# A nanobody on the helices and loop of a DUF1090 protein

The surface covered by this nanobody comprised two helical stretches and the loop between them, on a DUF1090 domain-containing protein from Pseudomonas. It was largely polar and acidic, with scattered hydrophobic side chains. Every structure and binding outcome described here was computed, and none was measured.

Target: MRVFAACLPSVLLIQPMTASAAEARSTVPDDVSSYVIKRNNCDSLRGDIPEQDPADPDNIHRLASEANKYCKGTDQQLKQLKEKYAENESVLKRLSGYEEHIEADMSQ

Starting nanobody: EVQLVESGGGVVQPGGSLRLSCVASRITVSDNVMAWYRQTPGNQRDWLATILIDGNTIYADSVKGRFTVSRDNAKNTVYLQMNSLRPEDTALYYCRDKTGSYWGQGTLVTVSS

Predicted complex (target, then binder):
């Protein structure tokens, strides 16, 4: 008599993990979301500066001033968020696309 | 796939106004940095205006005070209001999602007397 032949019901009970996976459709934590907004603004502005005419200092200065507002502190914030969420694969994947140590290039 | 569709281009006299629209699909305009560029034949695309995720706006010197970028989140649309148009504003105008690096196909603006 195979008593363990009834193990299929136990495997099928893993269905609740599918429901937990469905709940993983939730947005990232608020501090990660705020960082993403700030960093995406930072990356867009700092990426614009090399596209400008070097002889047109007004556009470059305007873009650099605005980029500094968004980029300041983002190197440390990224490090801290990766440490805080070290066990959260979804958050780490979301943060993995950001270049580290970008503020050194922003120094005036 | 992300699509950006510009419209509202046309022929206008100097001193006139036009409003360009950029309707986005597969992205949300308020979650992305959106920008307007223009291009004349034989030249690279020139940056004109940016609207940031928080709604803050930035303009190139050549258009500041004449052009206004805005968005309508309910319509998923970015606008470029162009006032006091000059013949040198004649160009193909592009919308860009700077966050994802996507471009529209462009809309032609012709300013001529």
């Amino acid at each position: 008599m195979r008593v363990f032949a009834a193990c299929l019901p136990s495997v099928l009970l893993i269905q609740p993990m599918t429901a937990s996976a469905a709940e993983a459709r939730s947005t990232v934590p608020d501090d990660v979301s705020s960082y993403v907004i700030k960093r995406n603004n930072c990356d867009s502005l700092r990426g614009d500066i090399p596209e400008q005419d070097p002889a047109d200092p007004d556009n470059i200065h305007r873009l650099a001033s605005e980029a500094n507002k968004y980029c300041k502190g983002t190197d440390q914030q990224l490090k801290q968020l990766k440490e805080k969420y070290a066990e959260n694969e979804s958050v780490l994947k979301r943060l993995s696309g950001y270049e580290e140590h970008i503020e050194a290039d922003m120094s005036q | 796939e992300v699509q950006l569709v510009e419209s509202g281009g046309g022929v206008v006299q100097p001193g006139g106004s036009l409003r360009l629209s950029c309707v986005a699909s597969r992205i949300t305009v308020s979650d992305n940095v959106m920008a307007w560029y223009r291009q004349t034949p034989g030249n690279q695309r020139d940056w004109l205006a940016t609207i940031l995720i928080d709604g803050n706006t930035i303009y190139a010197d050549s258009v500041k005070g004449r052009f206004t970028v805005s968005r309508d989140n309910a319509k998923n649309t970015v606008y470029l209001q162009m006032n006091s148009l000059r013949p040198e504003d004649t160009a193909l105008y592009y919308c860009r999602d700077k966050t994802g690096s996507y471009w529209g196909q462009g809309t032609l603006v012709t300013v001529s007397s």

Residues are numbered sequentially along each chain, without an antibody numbering scheme. Each mutant was made from, and compared with, the best design so far, called the template.

## Y59T

Tyr59, in the binder's CDR2, hydrogen-bonded through its backbone to target Arg62. In simulations, the Y59T mutant was predicted to bind about as favorably as the template, which was retained. Threonine kept the bond, as expected of a main-chain contact.

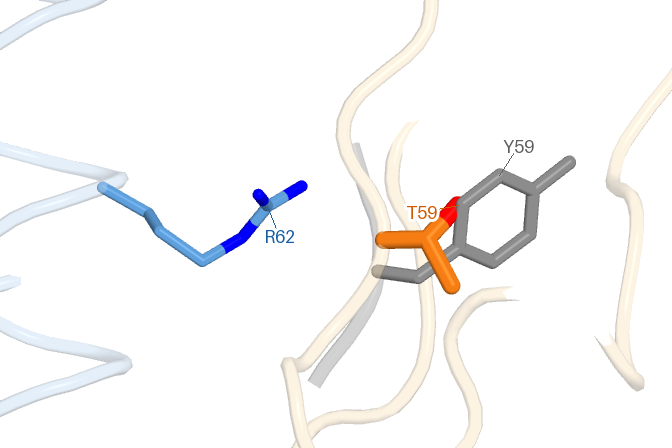
Y59T near target Arg62, with the old side chain gray, the new one orange and target residues blue. Here and below, any dashes link polar atoms that lie close in one sampled model; the text follows the consensus of the predictions, so the two can differ.

## I53V

Ile53 of CDR2 lay against target Ile37 and made a backbone hydrogen bond to target Asn41. I53V was expected to lower affinity sharply and was dropped. No reliable pose emerged. Valine is one methyl group shorter, so the reach to Ile37 may have mattered.

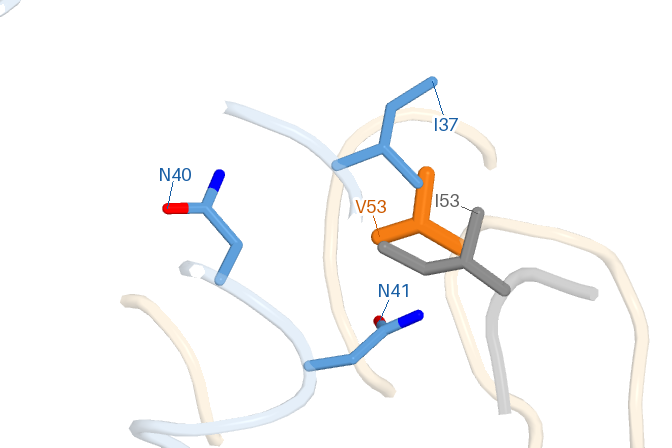
I53V with target Ile37, Asn40 and Asn41.

## T99I

Thr99 of CDR3 only grazed target Asn40 and Ser44. Introducing T99I improved predicted binding, and this mutant became the template. Isoleucine rested against Asn40, although binder Lys98 lost its packing on target Ser44. The larger side chain probably made a marginal contact firmer.

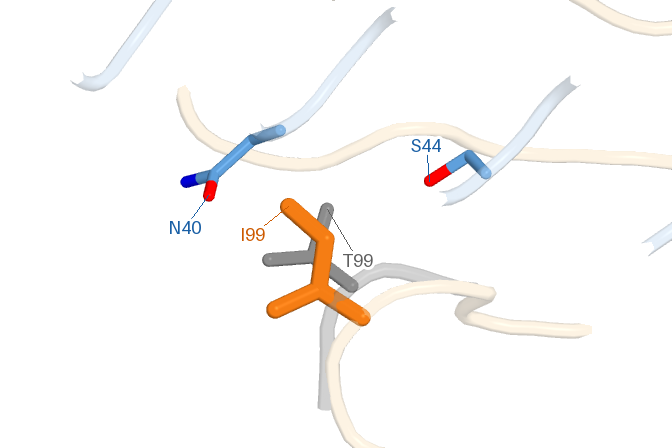
T99I beside target Asn40 and Ser44.

## D54S

Asp54 of CDR2 both touched and hydrogen-bonded to target Tyr70. D54S greatly weakened predicted affinity and was discarded. The complex could not be modelled with confidence. A carboxylate is a good partner for a phenolic hydroxyl, and the shorter, neutral serine may have been a poor substitute.

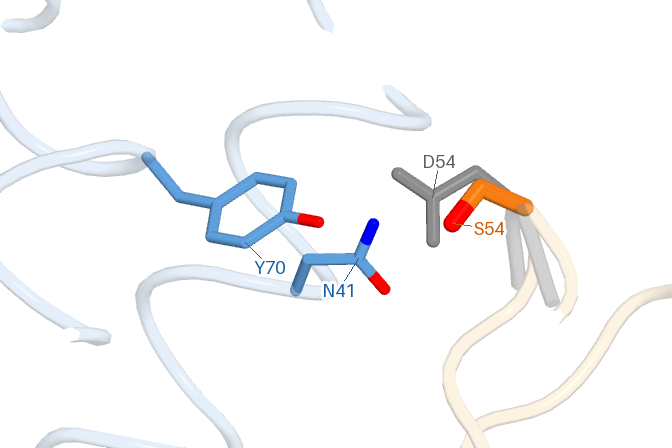
D54S, laid onto the template's pose, with target Asn41 and Tyr70.

## N56Y

Asn56 of CDR2 hydrogen-bonded to target Glu66 and Tyr70. The N56Y mutant was computed to bind far less favorably than the template and was set aside. Tyrosine bonded to Glu66 and lay against it, but the link to Tyr70 disappeared. The binder shifted and shed contacts elsewhere, suggesting that the ring did not fit the original arrangement.

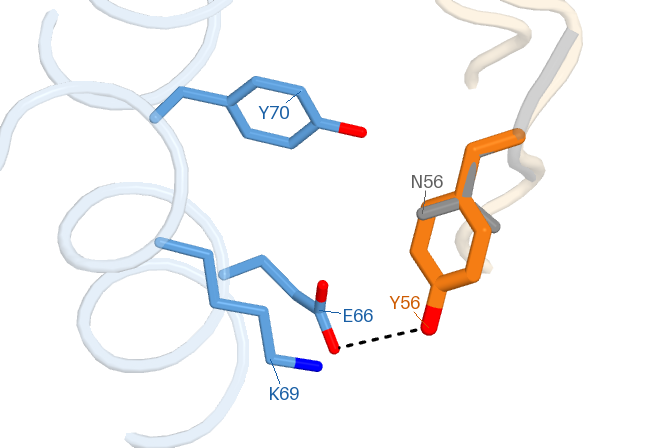
N56Y with target Glu66, Lys69 and Tyr70, the old binder laid onto the new pose.

## I58L

Ile58 of CDR2 leaned on target Arg62 and Glu66. I58L was expected to reduce affinity, so isoleucine stayed. Leucine touched target Leu45 and Glu66 but left Arg62. Since the two side chains are isomers, the difference probably lay in their branching.

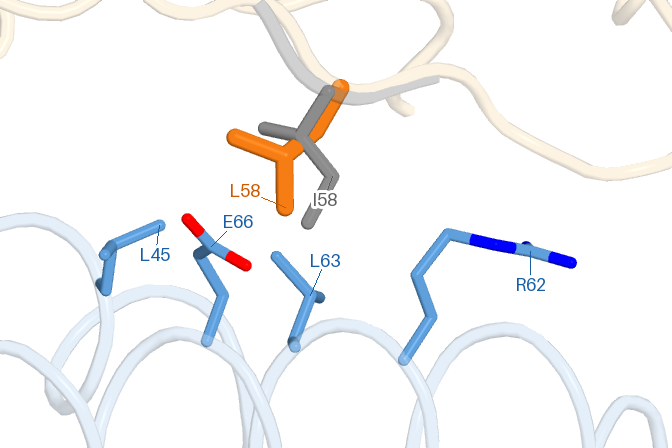
I58L among target Leu45, Arg62, Leu63 and Glu66.

## K98S

Lys98 of CDR3 formed a salt bridge with target Asp48. With K98S came an improvement in predicted binding, and the edit joined T99I in the template. Serine hydrogen-bonded to Asp48 and packed against target Ser44, while framework contacts rearranged, with binder Gln44 reaching target Asp53. A short hydroxyl side chain may have satisfied Asp48 without the cost of ordering a flexible lysine.

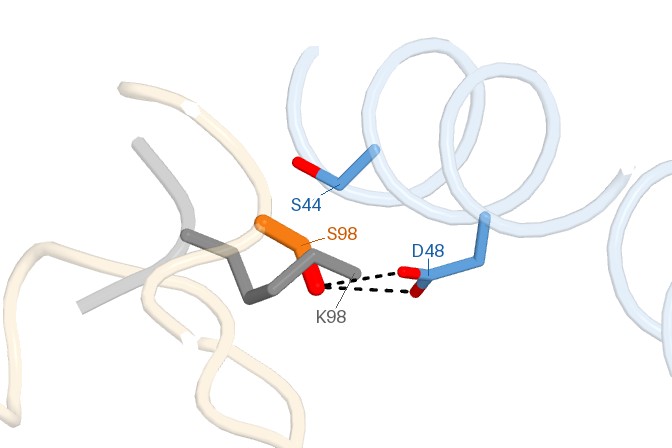
K98S beside target Ser44 and Asp48.

## V33P/I99T

Val33 of CDR1 sat against target Asn41 and Ser44, and binder Ile99 against target Asn40. Together, V33P and I99T left predicted affinity essentially as it was, and the template stood. Proline preserved valine's contacts, whereas the restored threonine made no lasting one. The edits could have been individually neutral or could have offset each other.

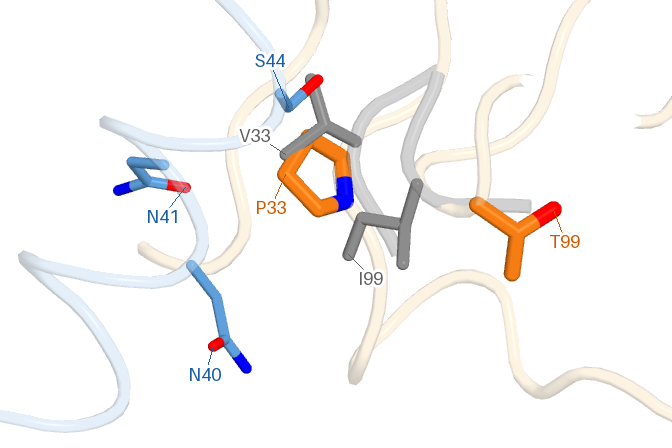
V33P/I99T with target Asn40, Asn41 and Ser44.

## R96Q

Arg96 of CDR3 formed salt bridges with target Asp48 and Glu51. In the modelled complex, R96Q bound less favorably than the template and was not kept. Glutamine merely brushed Asp48, and binder Tyr37 and Trp103 lost their packing on Glu51. A neutral amide apparently could not replace a cation between these carboxylates.

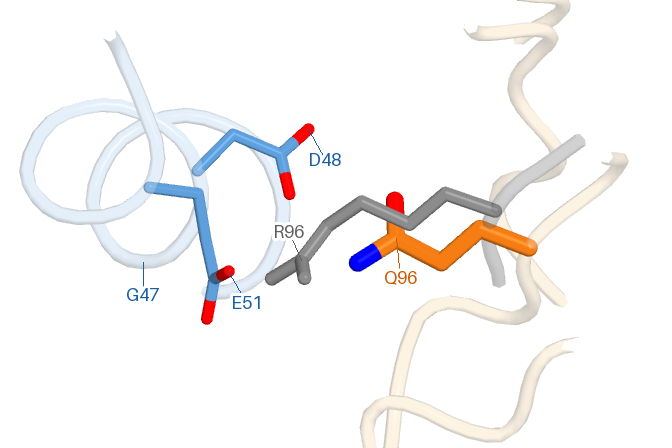
R96Q near target Gly47, Asp48 and Glu51.

## I58E

In this template, binder Ile58 contacted target Leu45 and Glu66. I58E was expected to cut affinity severely and was rejected. It yielded no dependable pose. Glutamate would have put a negative charge beside both a leucine and another carboxylate, a plausible mismatch.

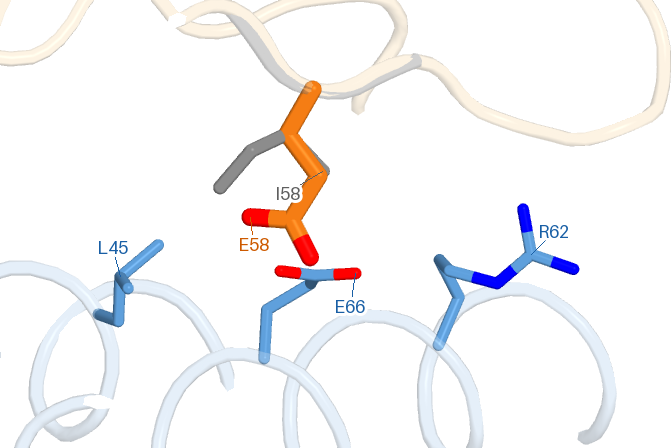
I58E, laid onto the template's pose, with target Leu45, Arg62 and Glu66.

## N56K/S98Y

Binder Asn56 hydrogen-bonded to target Tyr70, while binder Ser98 bonded to target Asp48 and touched Ser44. Introducing N56K/S98Y brought a decline in predicted binding, and neither edit was carried forward. Lys56 lost the bond to Tyr70 and approached the like charge of target Lys69. Tyr98 still touched Ser44 but gave up the bond to Asp48. Either change could have been responsible.

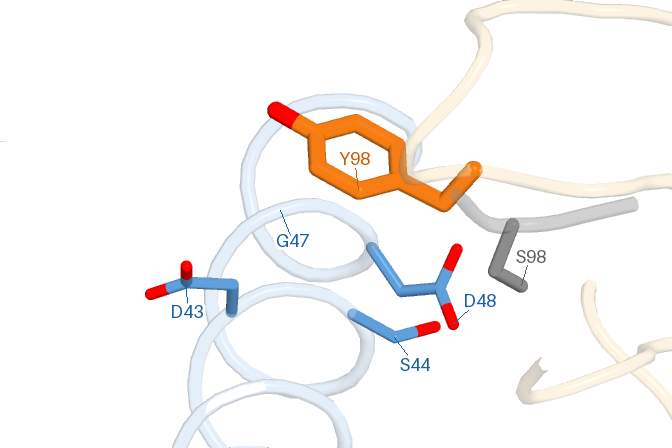
The S98Y edit with target Asp43, Ser44, Gly47 and Asp48.

## I58Y

Tyrosine next replaced binder Ile58, the neighbor of target Leu45 and Glu66. I58Y weakened computed affinity greatly, and the template remained. The ring kept both contacts and added target Leu63, but the binder moved, losing packing on target Asn41, Glu51 and Asp53. The local gain seemed to cost the overall fit. Alongside the leucine and glutamate mutants, this suggested a need for isoleucine's particular shape and nonpolar character.

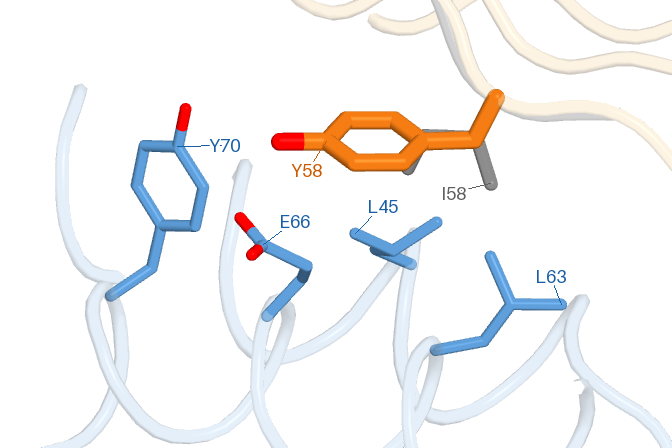
I58Y with target Leu45, Leu63, Glu66 and Tyr70, the old binder laid onto the new pose.

## V33A/I99T

Binder Val33 still rested on target Asn41 and Ser44, and binder Ile99 on target Asn40. The V33A/I99T mutant was predicted to bind more favorably than the template and replaced it, undoing T99I. Alanine scarcely met Asn41 and Ser44, but Thr99 now hydrogen-bonded to Ser44 through both backbone and side chain. In CDR2, Ile53 gained packing on Asn41 and Asp54 a bond to target Tyr70, although CDR3's Arg96 lost its salt bridge to target Glu51.

This mutant differed from V33P/I99T only at position 33, so alanine appeared preferable to proline there, perhaps by letting neighboring loops settle closer. Neither edit was tried alone on the template.

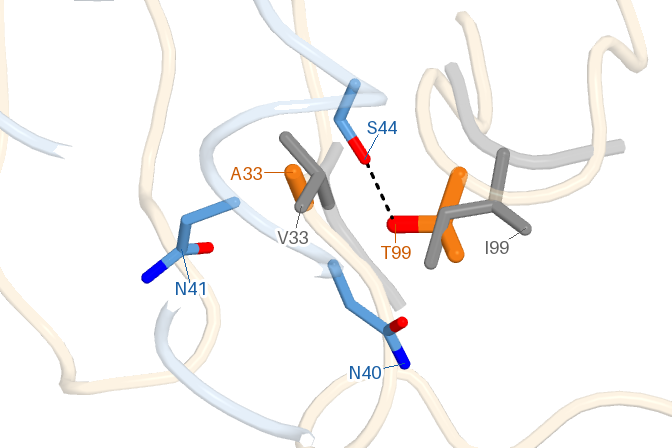
V33A/I99T with target Asn40, Asn41 and Ser44.

## D31H

Asp31 of CDR1 had no persistent contact with the target. D31H was expected to leave affinity about intact and was not adopted. Histidine found no steady partner either, consistent with a position outside the interface.

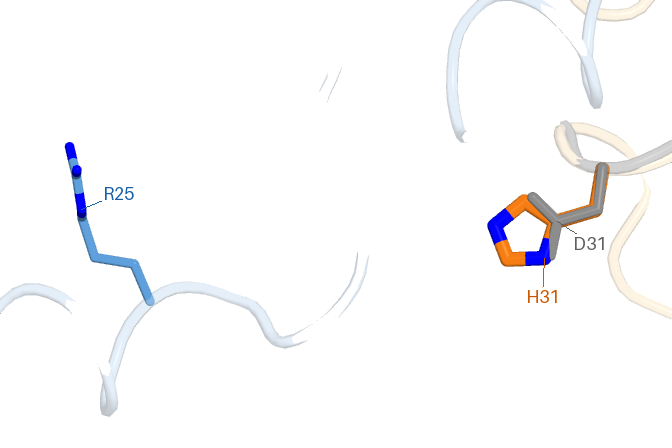
D31H shown with target Arg25.

## R96F

Binder Arg96 now paired with target Asp48 and packed against Glu51. Introducing R96F lowered predicted binding, so arginine remained. Phenylalanine hardly reached Asp48, and binder Gln44 lost its backbone bond to target Asp53. As with glutamine, the missing positive charge was the likely cause, and aromatic bulk did not compensate.

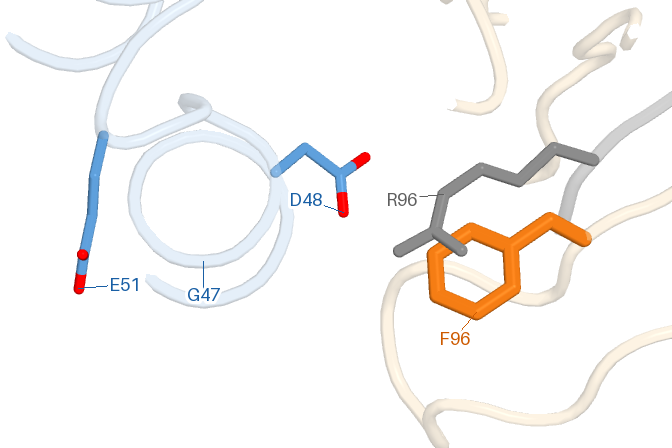
R96F near target Gly47, Asp48 and Glu51.

## L52V

Leu52 of CDR2 nestled against target Asn41, Leu45 and Tyr70. L52V weakened predicted affinity drastically and was discarded. Valine touched only Asn41, and the binder's framework lost hydrogen bonds to target Asp48 and Asp53. The shorter side chain probably failed to fill the hydrophobic space between Leu45 and Tyr70, loosening the wider interface.

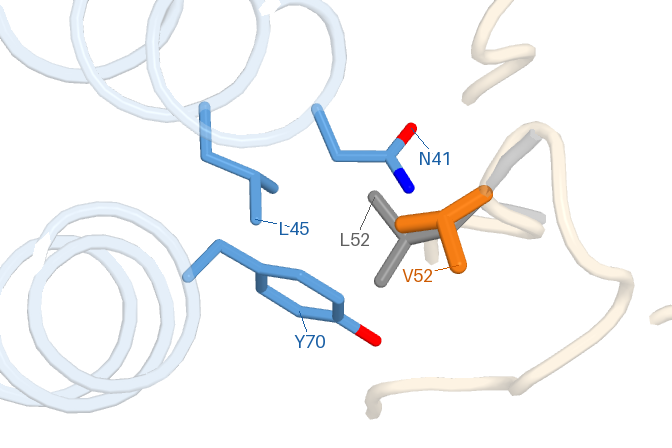
L52V among target Asn41, Leu45 and Tyr70.

## S101N

Ser101 of CDR3 made no sustained contact with the target. The S101N mutant was computed to bind about as favorably as the template, which was kept. Asparagine was equally unengaged, so this polar exchange presumably had little to alter.

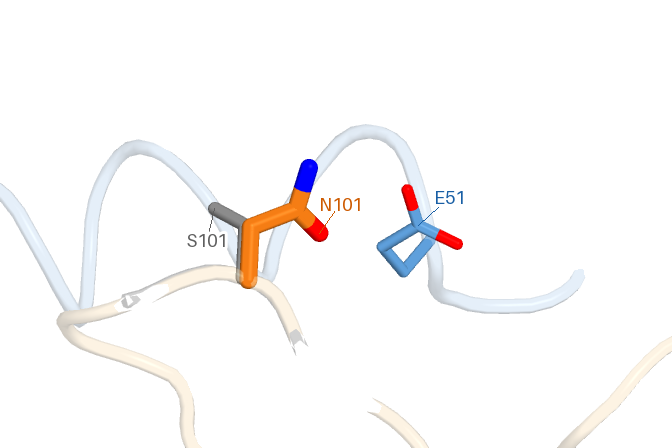
S101N shown with target Glu51.

## What the predictions favored

The best design overall was the V33A/I99T mutant, which differed from the starting nanobody only by V33A and K98S. It was predicted to bind far better than the start, with a confidently modelled interface.

Final nanobody: EVQLVESGGGVVQPGGSLRLSCVASRITVSDNAMAWYRQTPGNQRDWLATILIDGNTIYADSVKGRFTVSRDNAKNTVYLQMNSLRPEDTALYYCRDSTGSYWGQGTLVTVSS

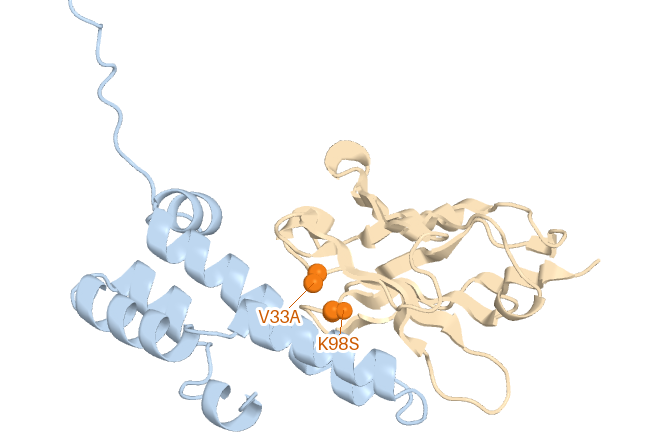
The whole final complex, with the target pale blue, the binder pale orange and side chains differing from the start as orange spheres.

The predictions favored a closely fitted CDR2, where even conservative edits were costly. Its nonpolar positions called for Leu52 against target Leu45 and Tyr70, Ile53 against target Ile37 and Asn41, and Ile58 beside target Glu66. Its polar Asp54 and Asn56 supplied hydrogen bonds to Tyr70.

Around target Ser44 and Asp48, the models preferred a positive charge at binder position 96 but a small hydroxyl at 98, together with the pairing of Ala33 and Thr99. Framework residues Tyr37, Gln44 to Trp47 and Trp103 extended the interface toward the target's loop, though none was edited. Binder positions 31, 59 and 101 tolerated the substitutions tried.

The changes to avoid, by these predictions, were shortening binder residues 52, 53 or 54, placing a bulky ring at 56 or 58, rebranching or acidifying 58, and removing the charge at 96.